The target was the DUF7718 domain-containing protein from Candidatus Hakubella thermalkaliphila.

Target sequence: MPTQEKWTNRLTHQDRIEVRITKRGKEVLHFSVQYLAEMAGDWKPIMRYDTAHGGPHMDISRPDGTAERRWLKISDPGVALNYAISDIQERWESYRAEYERGRRLK

Starting antibody Fv, with each chain numbered sequentially: VH: EVQLQQSGPGLVKPSQTLSLTCAISGDSITIPFNYWNWIRQSPSRGLEWLGRTQPPLFLKNDYAVSVKSRITINPDTSKNQFSLQLNSVTPEDTAVYYCARTGPVGDGSVNEGALDVWGQGTMVTVSS VL: QAVVTQPASVSGSPGQSITISCTGTSSGDISRLFVSWYQQHPGKAPKLIIYEVSERPSGISYRFSGSKSGNTASLTISGLQAEDEANYYCSSLLKHISFGGGTKVTVL

Folding the sequences together gives this model.
Amino acid sequence: MPTQEKWTNRLTHQDRIEVRITKRGKEVLHFSVQYLAEMAGDWKPIMRYDTAHGGPHMDISRPDGTAERRWLKISDPGVALNYAISDIQERWESYRAEYERGRRLK
Amino acid sequence: EVQLQQSGPGLVKPSQTLSLTCAISGDSITIPFNYWNWIRQSPSRGLEWLGRTQPPLFLKNDYAVSVKSRITINPDTSKNQFSLQLNSVTPEDTAVYYCARTGPVGDGSVNEGALDVWGQGTMVTVSS
Amino acid sequence: QAVVTQPASVSGSPGQSITISCTGTSSGDISRLFVSWYQQHPGKAPKLIIYEVSERPSGISYRFSGSKSGNTASLTISGLQAEDEANYYCSSLLKHISFGGGTKVTVL
């Protein structure tokens, strides 16, 4: 029977990663990894990796409520999960800055 | 209760490889967001973070710039351990070496900067 | 990597409160970062006493408190006791962990 796990990694006072994993034994079946940033008292989803809609992909949120989707060239969910966590840990500041720049340009 | 037990030689000759092992009890090395770190301490440099490895697949390690060219941190999931290898050592590498966990504290969330469990330390002298 | 500074020493009498500062240098701004504090007695490994600026792990006395204002974090030890005599280190993390130089606390 598949099991679900949830993890939170706090990066700063205003930045966190939320992970949900569905596993069968040690095999990763599905996941979502979301970077959230607090702005003006609200937590905003900045970007998310998940396995919905036919495979691993990332969605980059914009302040106007739209999102840009990019499909990963990684088919294995476990490898994609590790990539997703590592990418956010490396680049969350850039993702936040890009989102904040979009707010100023509106 | 999570405990870290260190092992390895305390004397290493210059130009050789320093090799230490950290055994984990009360926790699994494969839990996501539990990072496994090496730190060293000397009178001249104080506490110095060397690097970490990251579950579950350990595809990426983070290493301090000062040692990046010489360091390897390896998990051994079958033994629930992780190791430090530091190549081409000099007397400047003489220090007490610690392993430490970054894991969930308080409400179960992980803070990457919080080293909540430490090994007992291993004094390593690099001398001819 | 972020670099922080601490005073080399701080002293106080039993029962008093003392404060240790941890300030980001020109190469490191800690205003938005988490800060941790460690206590180290001679011959022992460091022990985490404060994480996320102000939170205490289970088993740490309420006499230890942490705060941060702008680019400076502070550890306060109230009701100073002889066993508080130790070295204290702050740390911060963005990508790599960076430790302060340590502060020796002396109980007079």
């Amino acid at each position: 029977m598949p099991t679900q796990e949830k993890w939170t990694n706090r990066l700063t006072h205003q930045d966190r990663i939320e992970v949900r994993i569905t596993k069968r034994g040690k095999e990763v079946l599905h996941f979502s990894v979301q970077y959230l940033a607090e702005m003006a008292g609200d937590w905003k989803p900045i970007m998310r990796y998940d396995t919905a809609h036919g495979g691993p992909h990332m969605d980059i949120s914009r302040p106007d409520g739209t999102a840009e989707r990019r499909w990963l060239k990684i088919s294995d969910p476990g490898v994609a999960l590790n990539y997703a966590i590592s990418d956010i840990q490396e680049r969350w500041e850039s993702y936040r800055a890009e989102y904040e720049r979009g707010r100023r340009l509106k | 209760e999570v405990q870290l037990q260190q092992s390895g030689p305390g004397l290493v000759k210059p130009s050789q490889t320093l090799s230490l092992t950290c055994a984990i009890s009360g926790d699994s090395i494969t839990i996501p967001f539990n990072y496994w770190n090496w730190i060293r301490q000397s009178p001249s440099r104080g506490l110095e973070w060397l690097g970490r490895t990251q579950p579950p697949l350990f595809l990426k390690n983070d290493y301090a710039v000062s040692v990046k060219s010489r360091i390897t941190i390896n998990p051994d999931t079958s033994k629930n351990q992780f190791s430090l290898q530091l190549n081409s050592v000099t007397p400047e590498d003489t220090a007490v070496y610690y392993c430490a966990r970054t894991g969930p504290v308080g409400d179960g969330s992980v803070n990457e900067g919080a080293l909540d469990v430490w090994g007992q330390g291993t004094m390593v002298t690099v001398s001819s | 990597q972020a670099v922080v500074t601490q005073p080399a020493s701080v002293s106080g009498s039993p029962g008093q409160s003392i404060t240790i500062s941890c300030t980001g240098t020109s190469s490191g701004d800690i205003s938005r970062l988490f800060v941790s504090w460690y206590q180290q007695h001679p011959g022992k490994a460091p022990k985490l006493i404060i994480y996320e600026v102000s939170e205490r792990p289970s088993g740490i006395s309420y006499r230890f408190s942490g705060s941060k204002s702008g680019n400076t974090a502070s550890l306060t030890i109230s009701g100073l006791q002889a066993e508080d005599e130790a070295n204290y280190y702050c740390s911060s993390l963005l990508k790599h962990i960076s430790f302060g130089g340590g502060t020796k606390v002396t109980v007079l």

All structures and binding outcomes described here were computed by a prediction model, and none was measured.

The VL Val53Asp form of the binder was predicted to grip the target more tightly. Valine at this CDR-L2 position had only grazed His13, in a target loop, whereas aspartate lay against the histidine and hydrogen-bonded to it. A carboxylate is a natural partner for an imidazole, which probably explained the gain, although VH Leu57 lost contact with target Val79. This mutant became the running best.

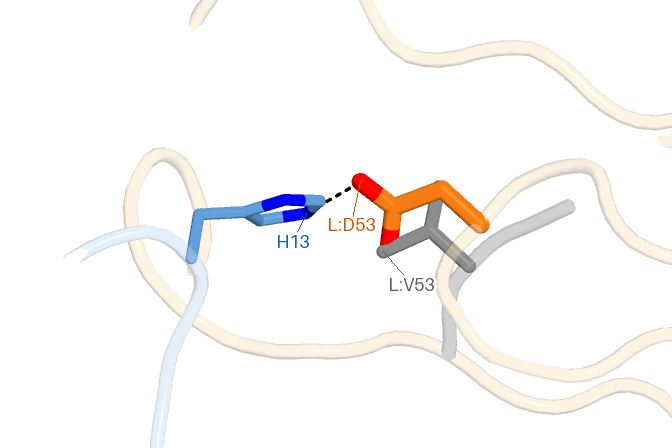
VL Val53Asp beside target His13, with the old side chain in gray, the new one in orange and target residues in blue. Here and below, any dashes link polar atoms that lie close in one sampled model; the text goes by what most predictions agree on, which may be fewer bonds.

The modelled interaction between the target and the VH Leu59Gln variant was essentially unaffected. The CDR-H2 leucine had rested against Asn82 on a target helix, while glutamine found no stable partner. That contact apparently contributed little, and the running best was unchanged.

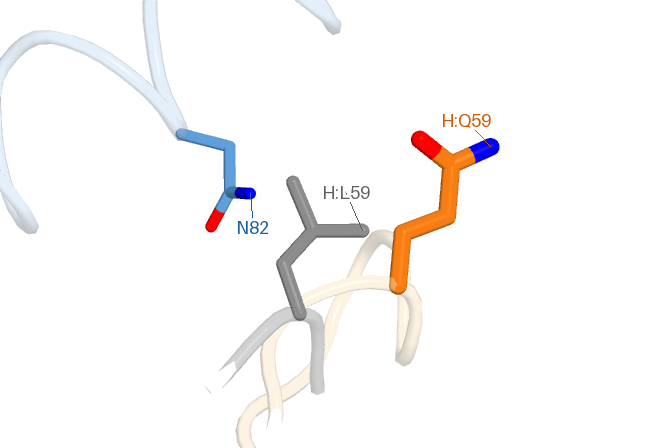
VH Leu59Gln with target Asn82.

VH Pro56Met was expected to leave binding much as it was. Proline, also in CDR-H2, had only brushed target Asn82, and methionine formed a backbone hydrogen bond with that residue. The added bond brought no evident advantage, and the substitution was not kept.

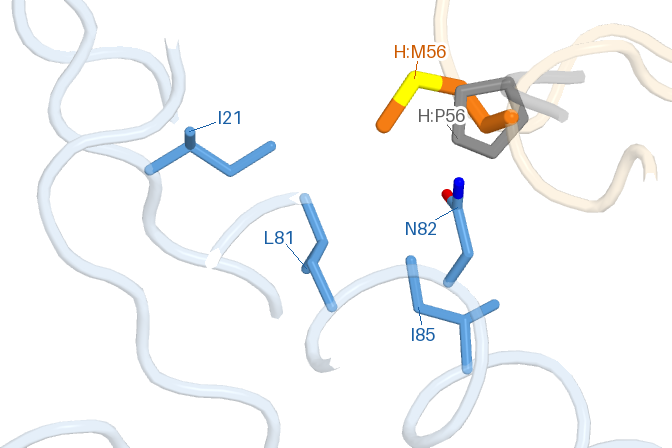
VH Pro56Met with target Ile21, Leu81, Asn82 and Ile85.

As for VL Arg32Lys + VL Phe34Tyr, the binder was predicted to bind about as well as before. In CDR-L1, lysine preserved arginine's backbone hydrogen bond to target His13 and its contact with Gln14. It gave up both a salt bridge to target Asp15 and an unfavorable proximity to Arg96. Tyrosine covered target Arg10 through His13, as phenylalanine had, and added a hydrogen bond to the Thr12 backbone. Elsewhere, VH gained contacts with target Ile85 and Gln89, while VL Asp53 sat less closely against His13. Gains and losses may have cancelled, and the pair was set aside.

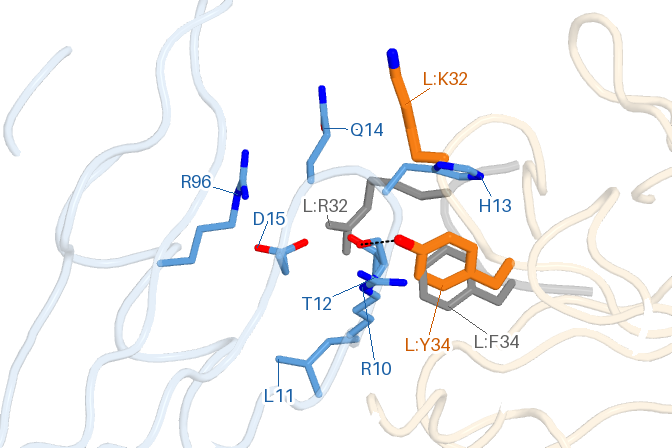
VL Arg32Lys + VL Phe34Tyr with target Arg10 through Asp15 and Arg96.

The VH Pro56Ser form was computed to hold the target about as tightly as the running best, and did not replace it. Serine made no persistent contact, and neighboring VH Leu57 lost its contact with target Asn82. As with methionine, the result suggested that little depended on the side chain at this position.

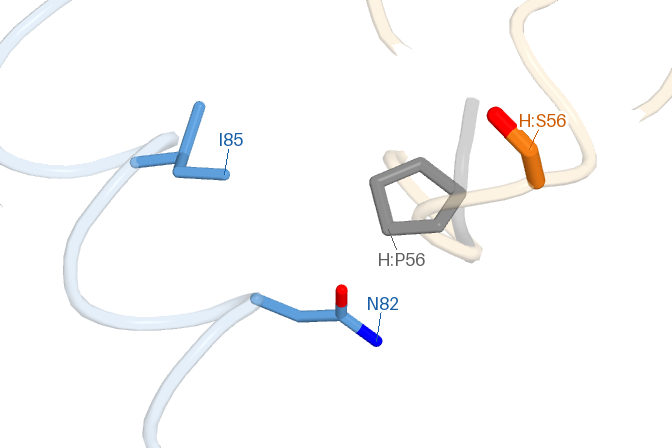
VH Pro56Ser with target Asn82 and Ile85.

Predicted binding of the VH Asn111Gln variant was likewise unaffected. Both amides at this CDR-H3 position made only glancing contact with Arg10 on a target strand, so the extra methylene reached nothing new. Asparagine was retained.

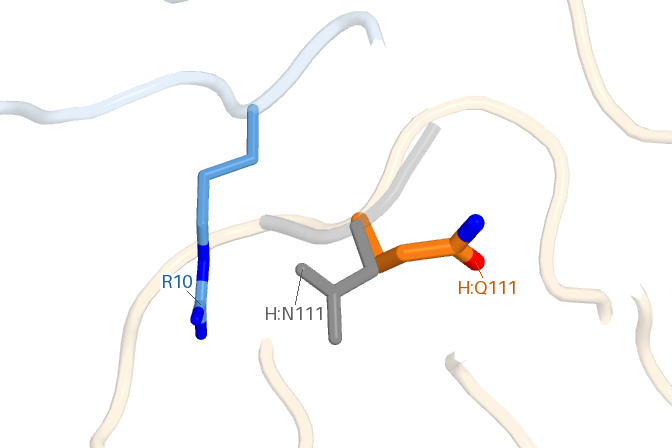
VH Asn111Gln with target Arg10.

VH Asp107Glu + VL Asp53Gln was expected to weaken binding. The CDR-H3 aspartate had formed a salt bridge with target Arg10, which the longer glutamate did not sustain despite its identical charge, and VH Ser109 also lost contact with that arginine. In VL, glutamine still hydrogen-bonded to target His13 but lacked aspartate's charge and close fit. Either substitution could have been responsible, and neither was carried forward.

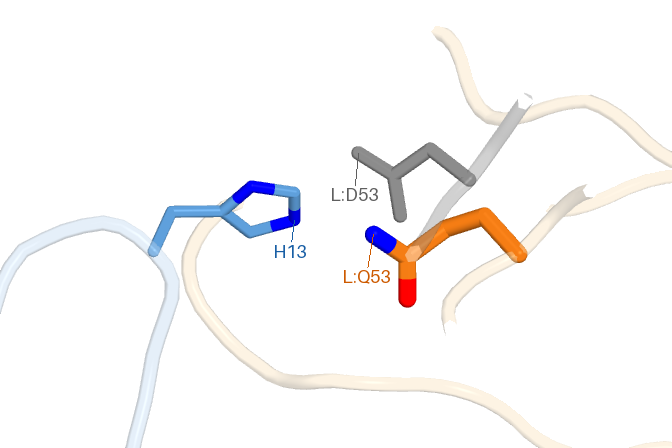
VL Asp53Gln with target His13.

With VL Arg32His + VL Phe34Pro, the binder ended up binding far worse in the prediction. The original residues had together engaged the target from Arg10 to Asp15, but the mutant could not be placed on the target with confidence, so no new contacts could be assigned. Proline removes an aromatic face and constrains the backbone, while histidine is shorter than arginine and usually uncharged. Either might have disrupted the fit of CDR-L1, and the pair was discarded.

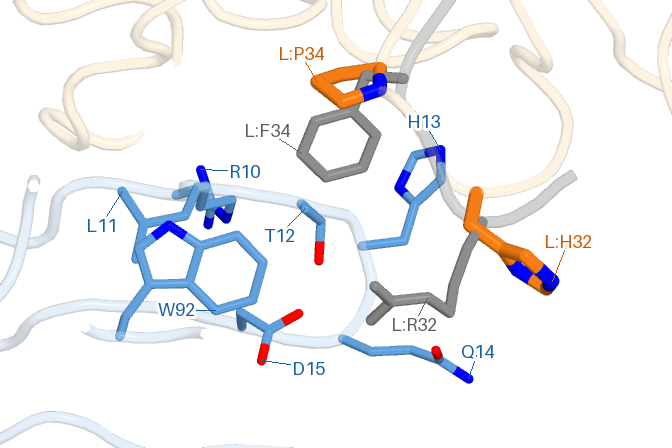
VL Arg32His + VL Phe34Pro with target Arg10 through Asp15 and Trp92.

The VH Pro56Ile + VL Phe34Leu form was predicted to grip the target about as firmly as the running best. Isoleucine reached target Leu81 and made a backbone hydrogen bond with Asn82. Leucine kept phenylalanine's contacts with target Arg10, Thr12 and His13 but lost Leu11, while VH Leu57 and VH Val110 gained contacts with target Ile85 and Asn9, respectively. An aromatic ring at VL position 34 thus seemed dispensable, at least in this combination. The running best stood.

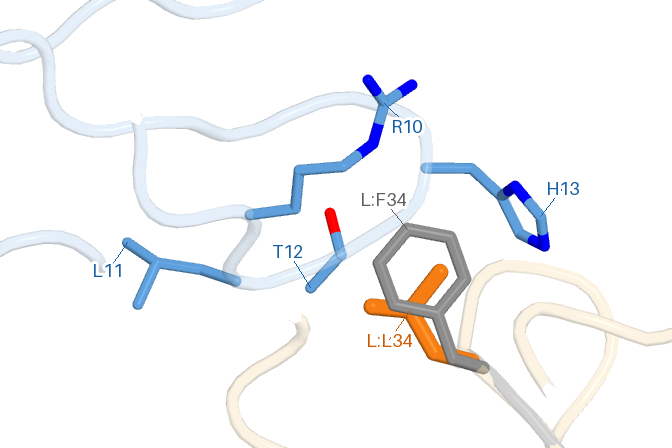
VL Phe34Leu with target Arg10, Leu11, Thr12 and His13.

The computed interaction suffered in the VL Asp53Leu variant. Leucine still lay against target His13 but could not hydrogen-bond to it, and the salt bridge between VL Arg32 and target Asp15 also disappeared. Together with the original valine, this suggested that a nonpolar side chain served the histidine less well than aspartate, which was retained.

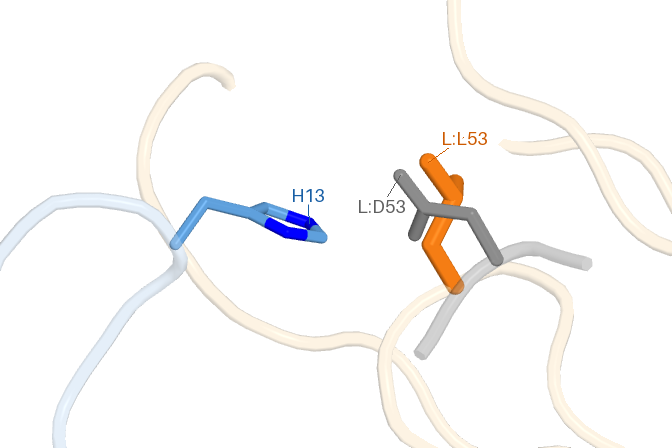
VL Asp53Leu with target His13.

VH Pro32Leu + VL Glu55Lys was expected to improve binding. Proline in CDR-H1 had touched only target Trp7, whereas leucine also reached Val19 and Ile85, spanning a hydrophobic patch formed by strand and helix residues. In CDR-L2, glutamate had made no lasting contact, and lysine placed a positive charge near target Arg10, which would ordinarily be unfavorable. CDR-H3 also rearranged: VH Ser109 took over a backbone hydrogen bond to target Thr8 from VH Val110, and VH Asp107 lost its salt bridge to Arg10. Better hydrophobic burial was a plausible explanation, but neither substitution was tested alone. Both entered the running best.

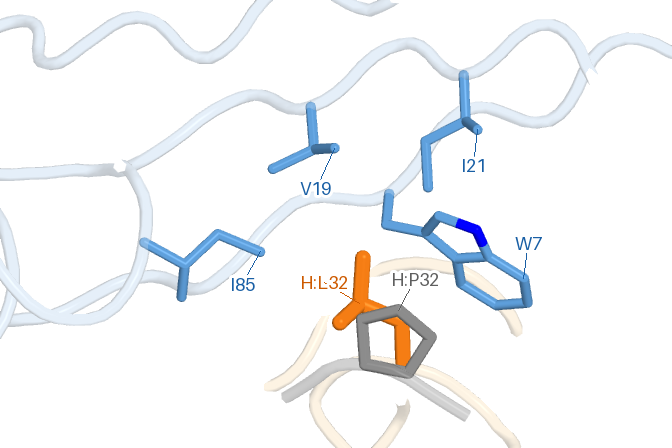
VH Pro32Leu with target Trp7, Val19, Ile21 and Ile85.

As for VL Leu33Phe + VL Phe34Ile, predicted binding ended up worse. At position 33, phenylalanine settled against target Thr12, where leucine had only skimmed Thr12 and His13. Isoleucine at position 34 kept target Arg10, Thr12 and His13 but lost Leu11, and VH Leu32 and VH Val110 lost contact with target Ile85 and Arg10, respectively. Since Leu11 had also been lost in the tolerated mutant carrying VL Phe34Leu, that loss alone was an unlikely cause. The added bulk or the beta-branch may have shifted the binder, and the pair was dropped.

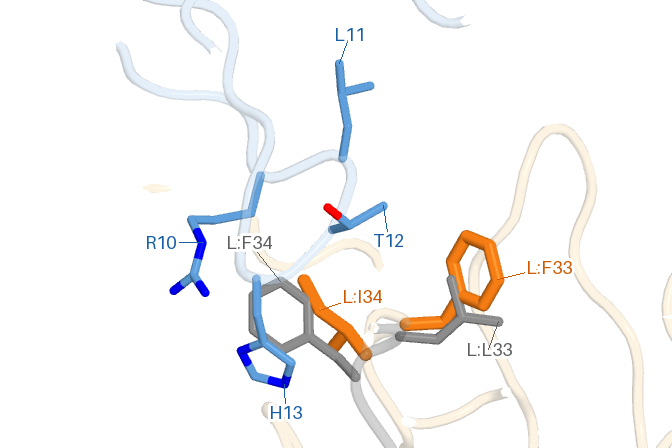
VL Leu33Phe + VL Phe34Ile with target Arg10, Leu11, Thr12 and His13.

The VH Leu57Trp form was modelled as gripping the target less tightly. Tryptophan, like leucine, leaned on target Asn82, so its bulk gained no new partner. In CDR-H3, backbone hydrogen bonds to the target strand shifted from VH Ser109 and VH Asn111 to VH Val110, and VH Asp107 regained its salt bridge to target Arg10. These mixed changes did not clearly explain the decline. Leucine was kept.

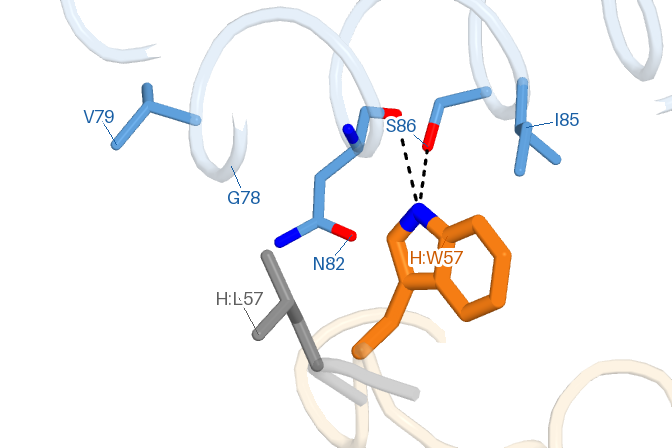
VH Leu57Trp with target Gly78, Val79, Asn82, Ile85 and Ser86.

The predicted interaction with the target benefited from VH Leu32Ile. Isoleucine contacted the same target residues as leucine, namely Trp7, Val19 and Ile85. Around it, VH Phe33, VH Pro56 and VH Leu57 gained contacts with target Gln89, Ile85 and Ser86, respectively, while VH Leu59 lost Asn82. The altered branching may have seated VH more snugly against the helix. This mutant became the running best.

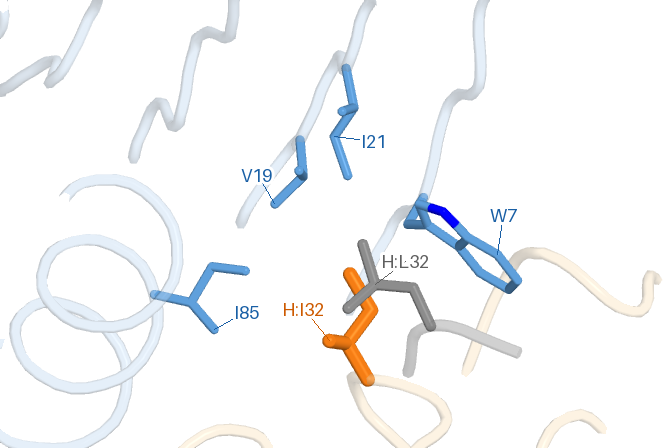
VH Leu32Ile with target Trp7, Val19, Ile21 and Ile85.

The best design overall therefore carried VH Pro32Ile + VL Val53Asp + VL Glu55Lys. It was predicted to bind far better than the starting Fv, and its interface was modelled with confidence.

Final sequence: VH: EVQLQQSGPGLVKPSQTLSLTCAISGDSITIIFNYWNWIRQSPSRGLEWLGRTQPPLFLKNDYAVSVKSRITINPDTSKNQFSLQLNSVTPEDTAVYYCARTGPVGDGSVNEGALDVWGQGTMVTVSS VL: QAVVTQPASVSGSPGQSITISCTGTSSGDISRLFVSWYQQHPGKAPKLIIYEDSKRPSGISYRFSGSKSGNTASLTISGLQAEDEANYYCSSLLKHISFGGGTKVTVL

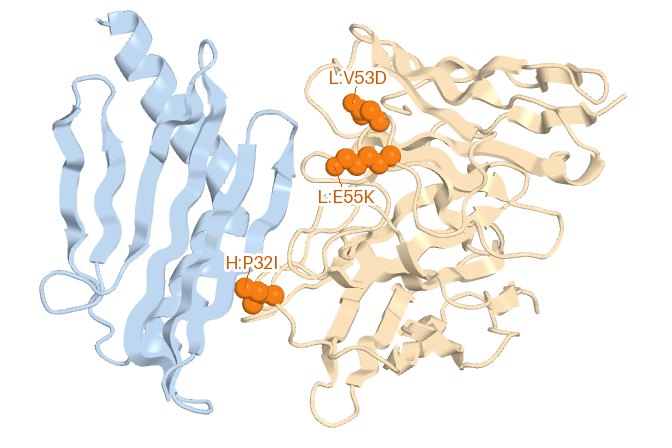
The final complex, with the target in pale blue, the binder in pale orange and side chains differing from the start as orange spheres.

Taken together, the predictions favored hydrophobic coverage of target Trp7, Val19 and Ile85, best supplied by isoleucine at VH position 32 between VH Ile31 and VH Phe33. At target His13 they favored a short hydrogen-bonding carboxylate, VL Asp53, over valine or leucine. The target stretch from Arg10 to His13 was covered by VL Phe34, for which tyrosine and leucine were tolerated in paired substitutions, while VL Arg32 bonded to the His13 backbone. CDR-H3 paired its backbone with target Thr8 and Arg10, and the acidic VL Glu52 supplied a salt bridge to Arg10. VH positions 56, 59 and 111 were indifferent to the side chains tried, and the value of VL Lys55 remained unresolved. The predictions argued against tryptophan at VH position 57, against VH Asp107Glu + VL Asp53Gln and VL Leu33Phe + VL Phe34Ile, and most strongly against VL Arg32His + VL Phe34Pro.